# Substitutions in a nanobody directed at a STAS/SEC14 domain-containing protein

The target is a STAS/SEC14 domain-containing protein from Tamlana, or possibly one domain of it: MIKALDLEIGTVKIYKSHLIVEINEGETITEVSNNILIDIADAYYPIKPFVYITNRVNSYAVNPEVYAKTSKIPNLAGFSVVSTSNLSINNAEVEKLFINKPFEIFTDLNEAIIWAENIVTKYNKII

The starting binder is a nanobody (VHH): DVQLQASGGGSVQAGGSLRLSCVASQNISSLIFMGWYRQVPGSQRERVALISDDSTQIAGSVEGRFTISRDNAKNSIYLQMNNLKPEDSAVYYCRAAKRREYWGQGTQVTVSS

The site comprises the target's helical residues V32, N35, I36, D39, I40, D42, A43 and Y44, its strand residues L5, D6 and L7, and its loop residues E8 and P46. Numbering is sequential along each chain and follows no antibody scheme. All structures and binding effects described here are computed predictions, not experimental measurements. Each candidate is made from the best design so far and compared with it.

## Q57K

Q57K, in CDR2, is predicted to strengthen binding and is carried forward. The glutamine rests against target P46. Lysine keeps that contact and adds a salt bridge to target D42, while binder I32 and F33 gain packing on target I40 and A43, respectively. Pairing a flexible, positive side chain with an acidic one probably contributes to the gain.

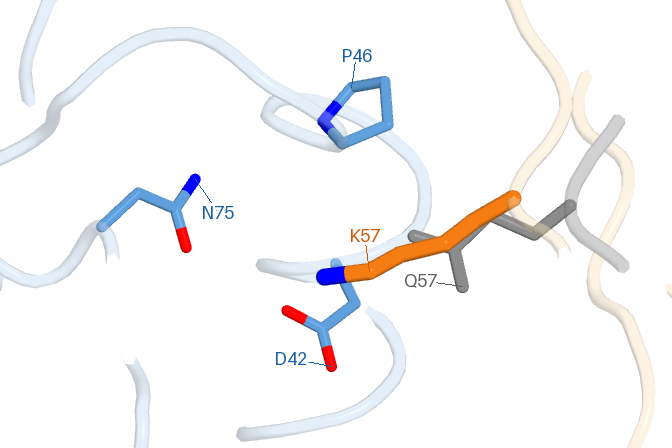
Q57K, with the old side chain in gray, the new one in orange and target D42, P46 and N75 in blue. Dashes in these pictures mark polar contacts in a single prediction; only those that persist from model to model count as bonds in the text.

## R99P

With R99P in CDR3, the modelled interaction gets much weaker. The arginine lies along target D6, L7 and E8, forming a salt bridge with D6 and a backbone-to-backbone hydrogen bond with E8. The candidate cannot be placed reliably on the target, perhaps because proline lacks the charge and also constrains the backbone.

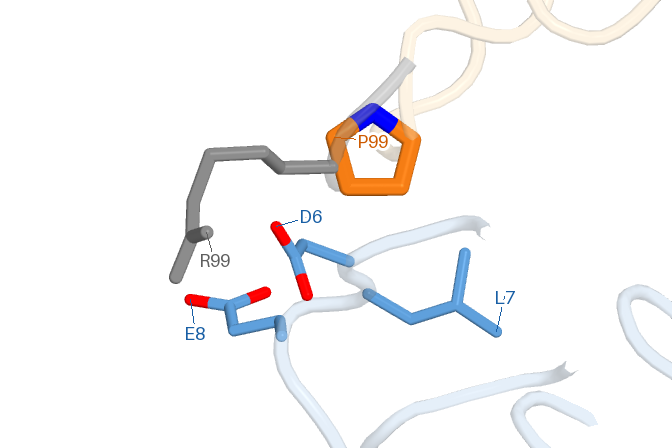
R99P beside target D6, L7 and E8.

## L50I

L50I, in CDR2, leaves predicted binding about the same and is not kept. Leucine packs against target D39, D42 and A43, whereas isoleucine, which branches closer to the backbone, reaches only D39 and A43. That difference appears to cost little.

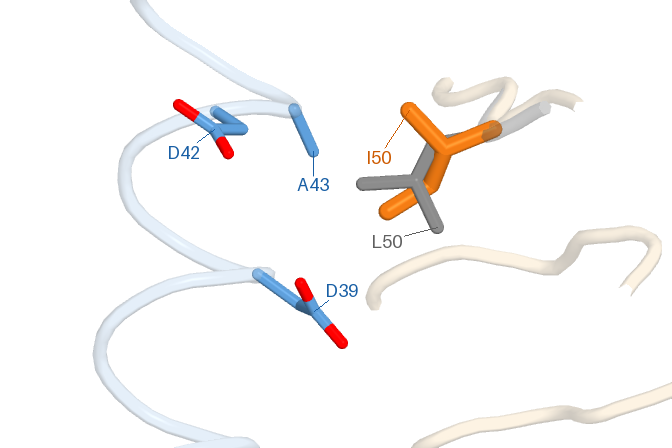
L50I with target D39, D42 and A43.

## F33V

The F33V candidate is expected to be a much weaker binder. This CDR1 phenylalanine covers target D39, I40 and A43, and with valine no dependable binding arrangement emerges. A short, branched side chain probably cannot replace the ring's broad contact with the helix.

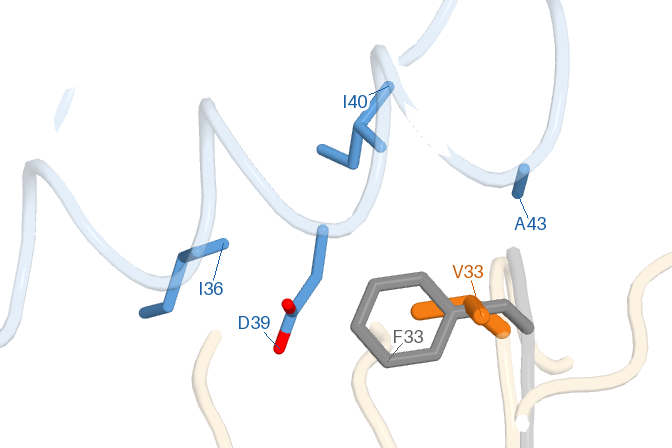
F33V near target I36, D39, I40 and A43.

## R99V

R99V is predicted to weaken binding greatly. Arginine engages target D6, L7 and E8, but the valine candidate's placement is uncertain. Valine retains the backbone NH that proline lacks, so the shared outcome suggests that the arginine side chain itself matters.

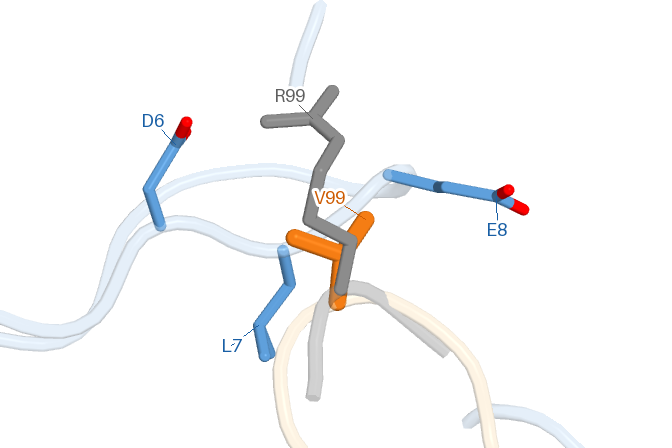
R99V laid onto the earlier design's pose, with target D6, L7 and E8.

## F33L

F33L makes the modelled interaction much weaker. The ring's packing against target D39, I40 and A43 gives way to a complex too uncertain to interpret. Leucine is larger than valine and still hydrophobic, which suggests that aromatic shape is what both lack.

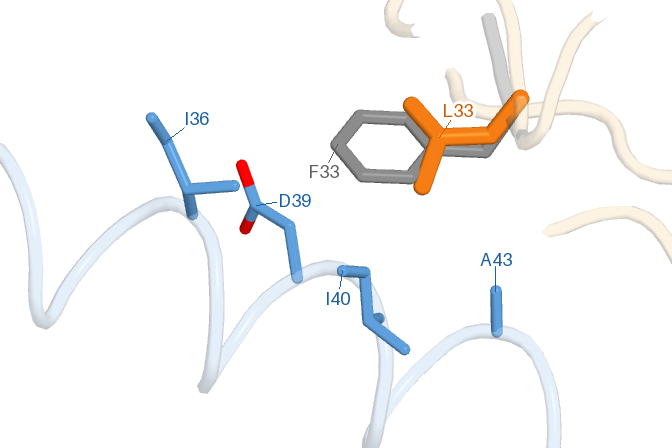
F33L beside target I36, D39, I40 and A43.

## L50M

L50M is predicted to strengthen binding greatly and joins Q57K in the best design so far. Methionine meets target D39, D42 and A43, just as leucine does, while binder F33 loses its packing on target A43 and binder R47 its packing on target D42. These contacts do not explain the gain, although an unbranched, flexible chain may fit the helix better than leucine or isoleucine.

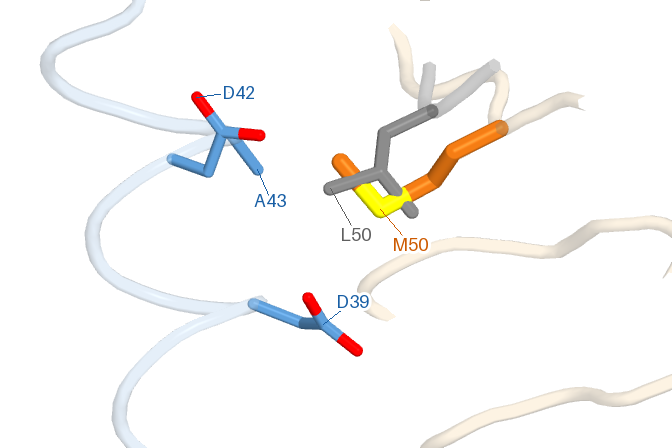
L50M with target D39, D42 and A43.

## F33L in the presence of M50

On this background, F33L again gives what is expected to be a much weaker binder. Phenylalanine here contacts target D39, and leucine contacts both D39 and I40, so lost partners do not account for the result. A preference for the flat ring remains plausible.

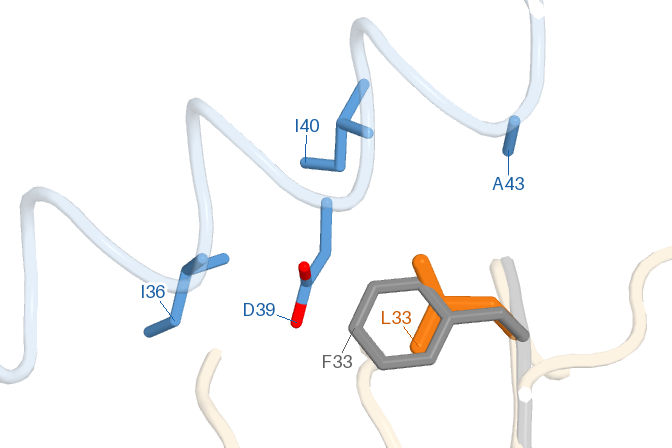
F33L near target I36, D39, I40 and A43.

## R95G

The modelled interaction is essentially unchanged by R95G in CDR3, and arginine stays. Glycine gives up the salt bridge to target D39. Binder A97 gains packing on target I36, while binder E101 comes near the similarly charged target D39. The bridge may be dispensable, or the new packing may offset its loss.

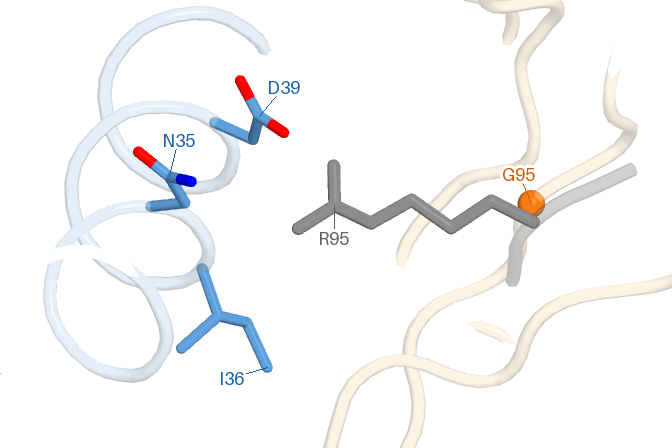
R95G with target N35, I36 and D39.

## I32L

I32L, in CDR1, is predicted to weaken binding sharply. Both isomers touch target L5 and I40. Elsewhere, binder A97 takes over from E101 against target I36, and binder S55 loses contact with target P46. Moving the branch point may shift how the nanobody sits, though the local contacts offer no explanation.

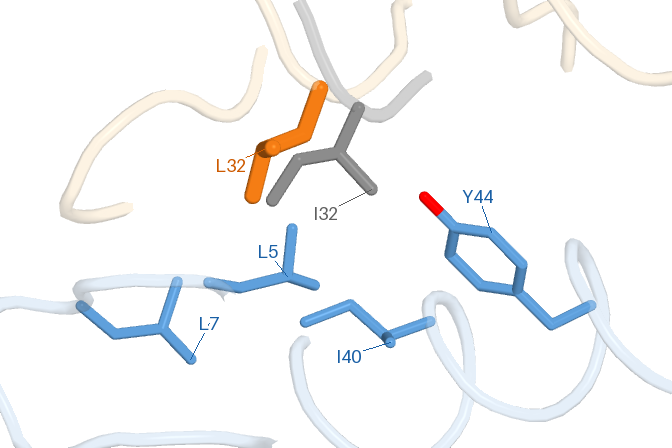
I32L among target L5, L7, I40 and Y44.

## E101T

With E101T in CDR3, the modelled interaction gets weaker. Glutamate lies against target I36, which threonine only grazes, and binder M50 loses its packing on target D39. The methylene groups of glutamate probably supply a hydrophobic contact that the shorter residue cannot match.

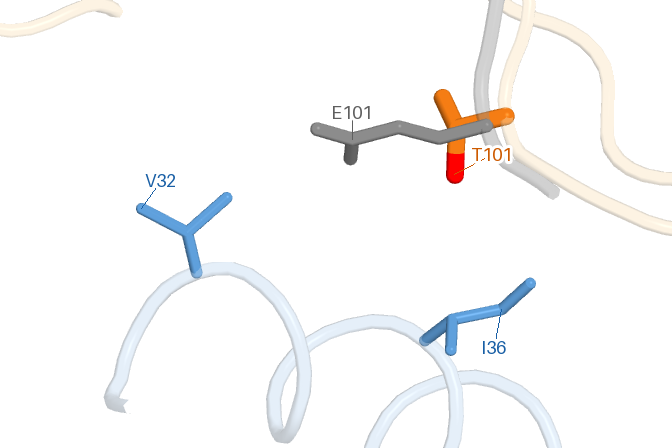
E101T beside target V32 and I36.

## S52V

The S52V candidate is expected to be a far weaker binder. This CDR2 serine makes only marginal contact with target A43, yet valine leaves the complex without a reliable arrangement. The position may have little room for a branched side chain.

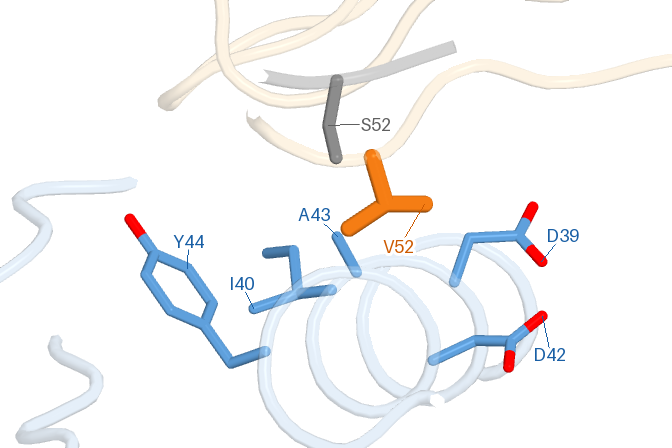
S52V laid onto the earlier design's pose, with target D39, I40, D42, A43 and Y44.

## D54E

D54E, in CDR2, makes the modelled interaction stronger and is retained alongside Q57K and L50M. Aspartate scarcely reaches target A43, whereas glutamate packs against target Y44. Since the charge is unchanged, the benefit probably comes from the extra methylene extending the side chain to the tyrosine.

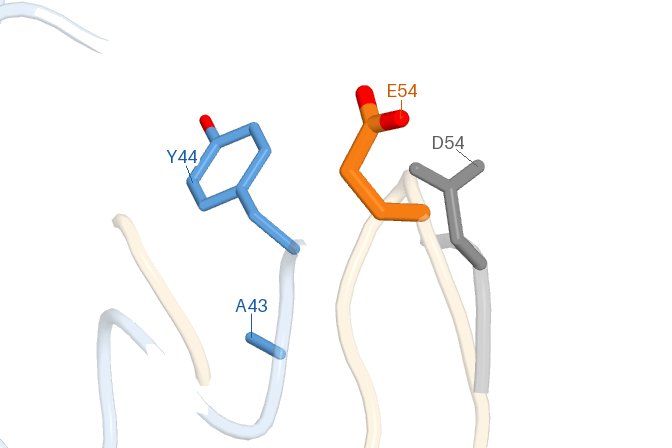
D54E with target A43 and Y44.

## K98N

K98N, in CDR3, is predicted to weaken binding greatly. Lysine only brushes target D6 and L7, and asparagine only L7. However, binder I32 loses its packing on target L5 and I40, and binder Y37 its hydrogen bond to target D39, although binder E101 gains contacts with target V32 and N35. Lysine may act indirectly, through loop shape or attraction to the acidic surface.

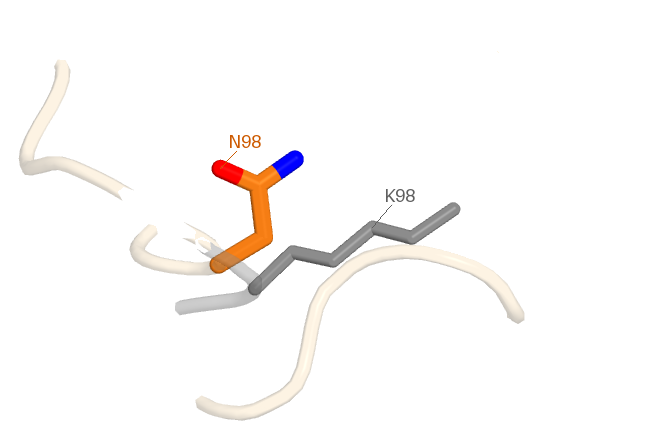
K98N, with no target residue close enough to be drawn.

## R95Y

The modelled interaction gets much weaker with R95Y. The salt bridge to target D39 is replaced by a glancing contact. Because glycine also removes that bridge and is tolerated, the bulk of the rigid ring is the likelier cause.

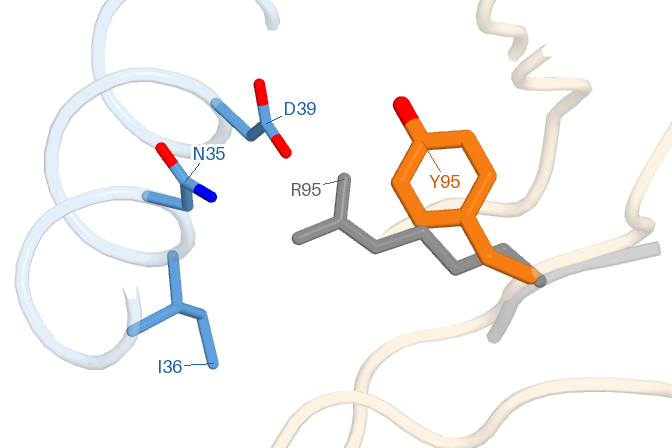
R95Y near target N35, I36 and D39.

## E54P

E54P has no clear effect on predicted binding, so glutamate remains. Proline keeps the contact with target Y44 and adds one with target A43. This supports the inference that packing matters more than negative charge at this position.

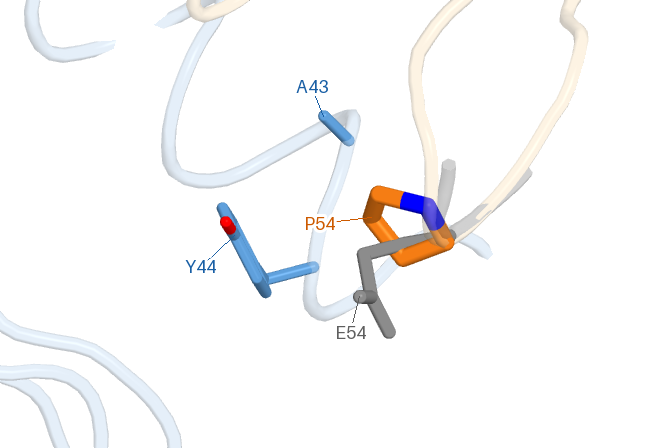
E54P beside target A43 and Y44.

## R99Y

R99Y yields a candidate expected to be a much weaker binder. Arginine pairs with target D6 and lies against L7 and E8, while the tyrosine variant has no trustworthy placement. Size alone seems insufficient, as tyrosine, like proline and valine, brings no positive charge to this acidic stretch.

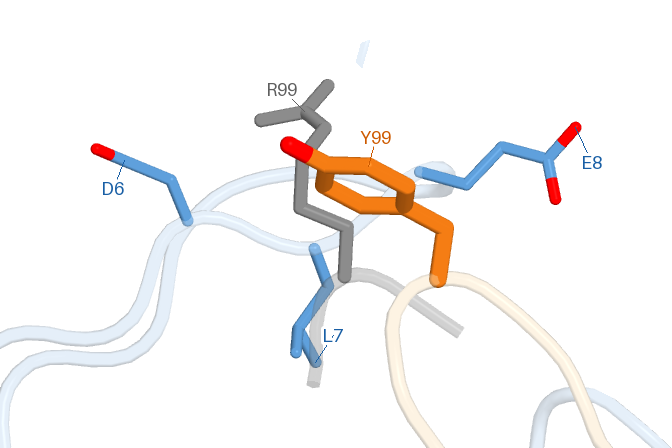
R99Y with target D6, L7 and E8.

## K57Y

K57Y is predicted to weaken binding by a large margin. Lysine forms a salt bridge with target D42 and a hydrogen bond to the backbone of target P46, whereas tyrosine merely rests on P46. Packing on target D42 also passes from binder M50 to R47. As with glutamine, the missing charge is a likely disadvantage.

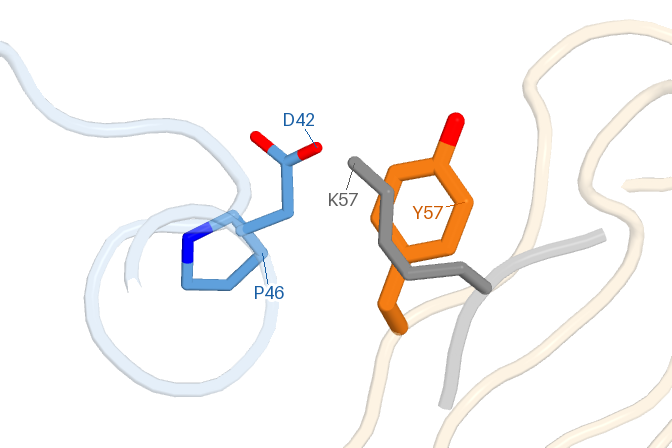
K57Y beside target D42 and P46.

## S52T

With S52T, the modelled interaction gets far weaker. Both residues only skim target A43, but other CDR2 contacts disappear: M50 with target D39, E54 with target Y44, and the hydrogen bond from S55 to the backbone of target A43. Binder R99 gains packing on target D6. Threonine keeps the hydroxyl and shares valine's branching, which points to crowding within the loop.

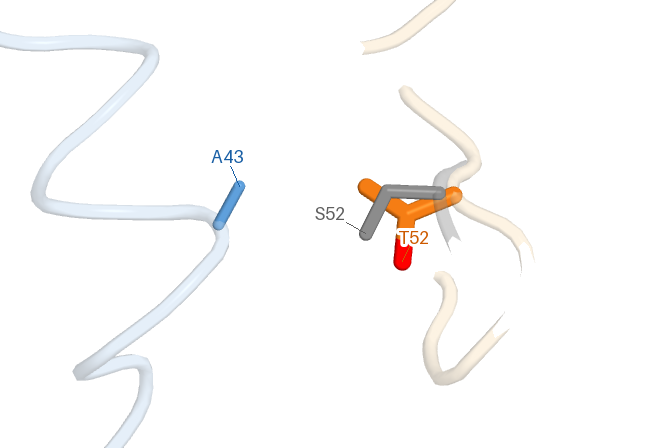
S52T next to target A43.

## The design with L50M, D54E and Q57K

The best design overall carries L50M, D54E and Q57K, all in CDR2. It is expected to be a much stronger binder than the starting nanobody, and its interface is predicted with confidence.

Its sequence is: DVQLQASGGGSVQAGGSLRLSCVASQNISSLIFMGWYRQVPGSQRERVAMISDESTKIAGSVEGRFTISRDNAKNSIYLQMNNLKPEDSAVYYCRAAKRREYWGQGTQVTVSS

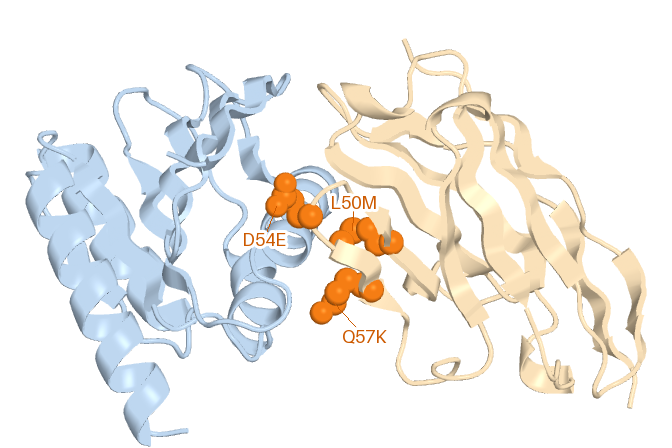
The final complex, with the target in pale blue, the binder in pale orange and the side chains changed by L50M, D54E and Q57K as orange spheres.

## What the target wants from a binder

The predictions favor long, positive side chains opposite the target's acidic residues, most clearly R99 at target D6 and K57 at target D42. Binder R100 pairs with target E8, R47 with target D39 and D42, and Y37 hydrogen-bonds to target D39, but no substitution tests these. A salt bridge is not necessarily essential, since R95 can become glycine with little predicted change.

For packing, the predictions favor particular shapes in the binder: isoleucine at 32, phenylalanine at 33 and flexible methionine at 50. Position 54 does best with a residue that contacts target Y44, whether glutamate or proline, and position 101 with one long enough to reach target I36.

They disfavor removing the positive charge at binder positions 57, 98 or 99, placing an aromatic ring at 95, and replacing the small serine at 52 with a branched residue. Conservative exchanges such as I32L and S52T, and substitutions at positions that hardly meet the target, can still carry a large predicted cost.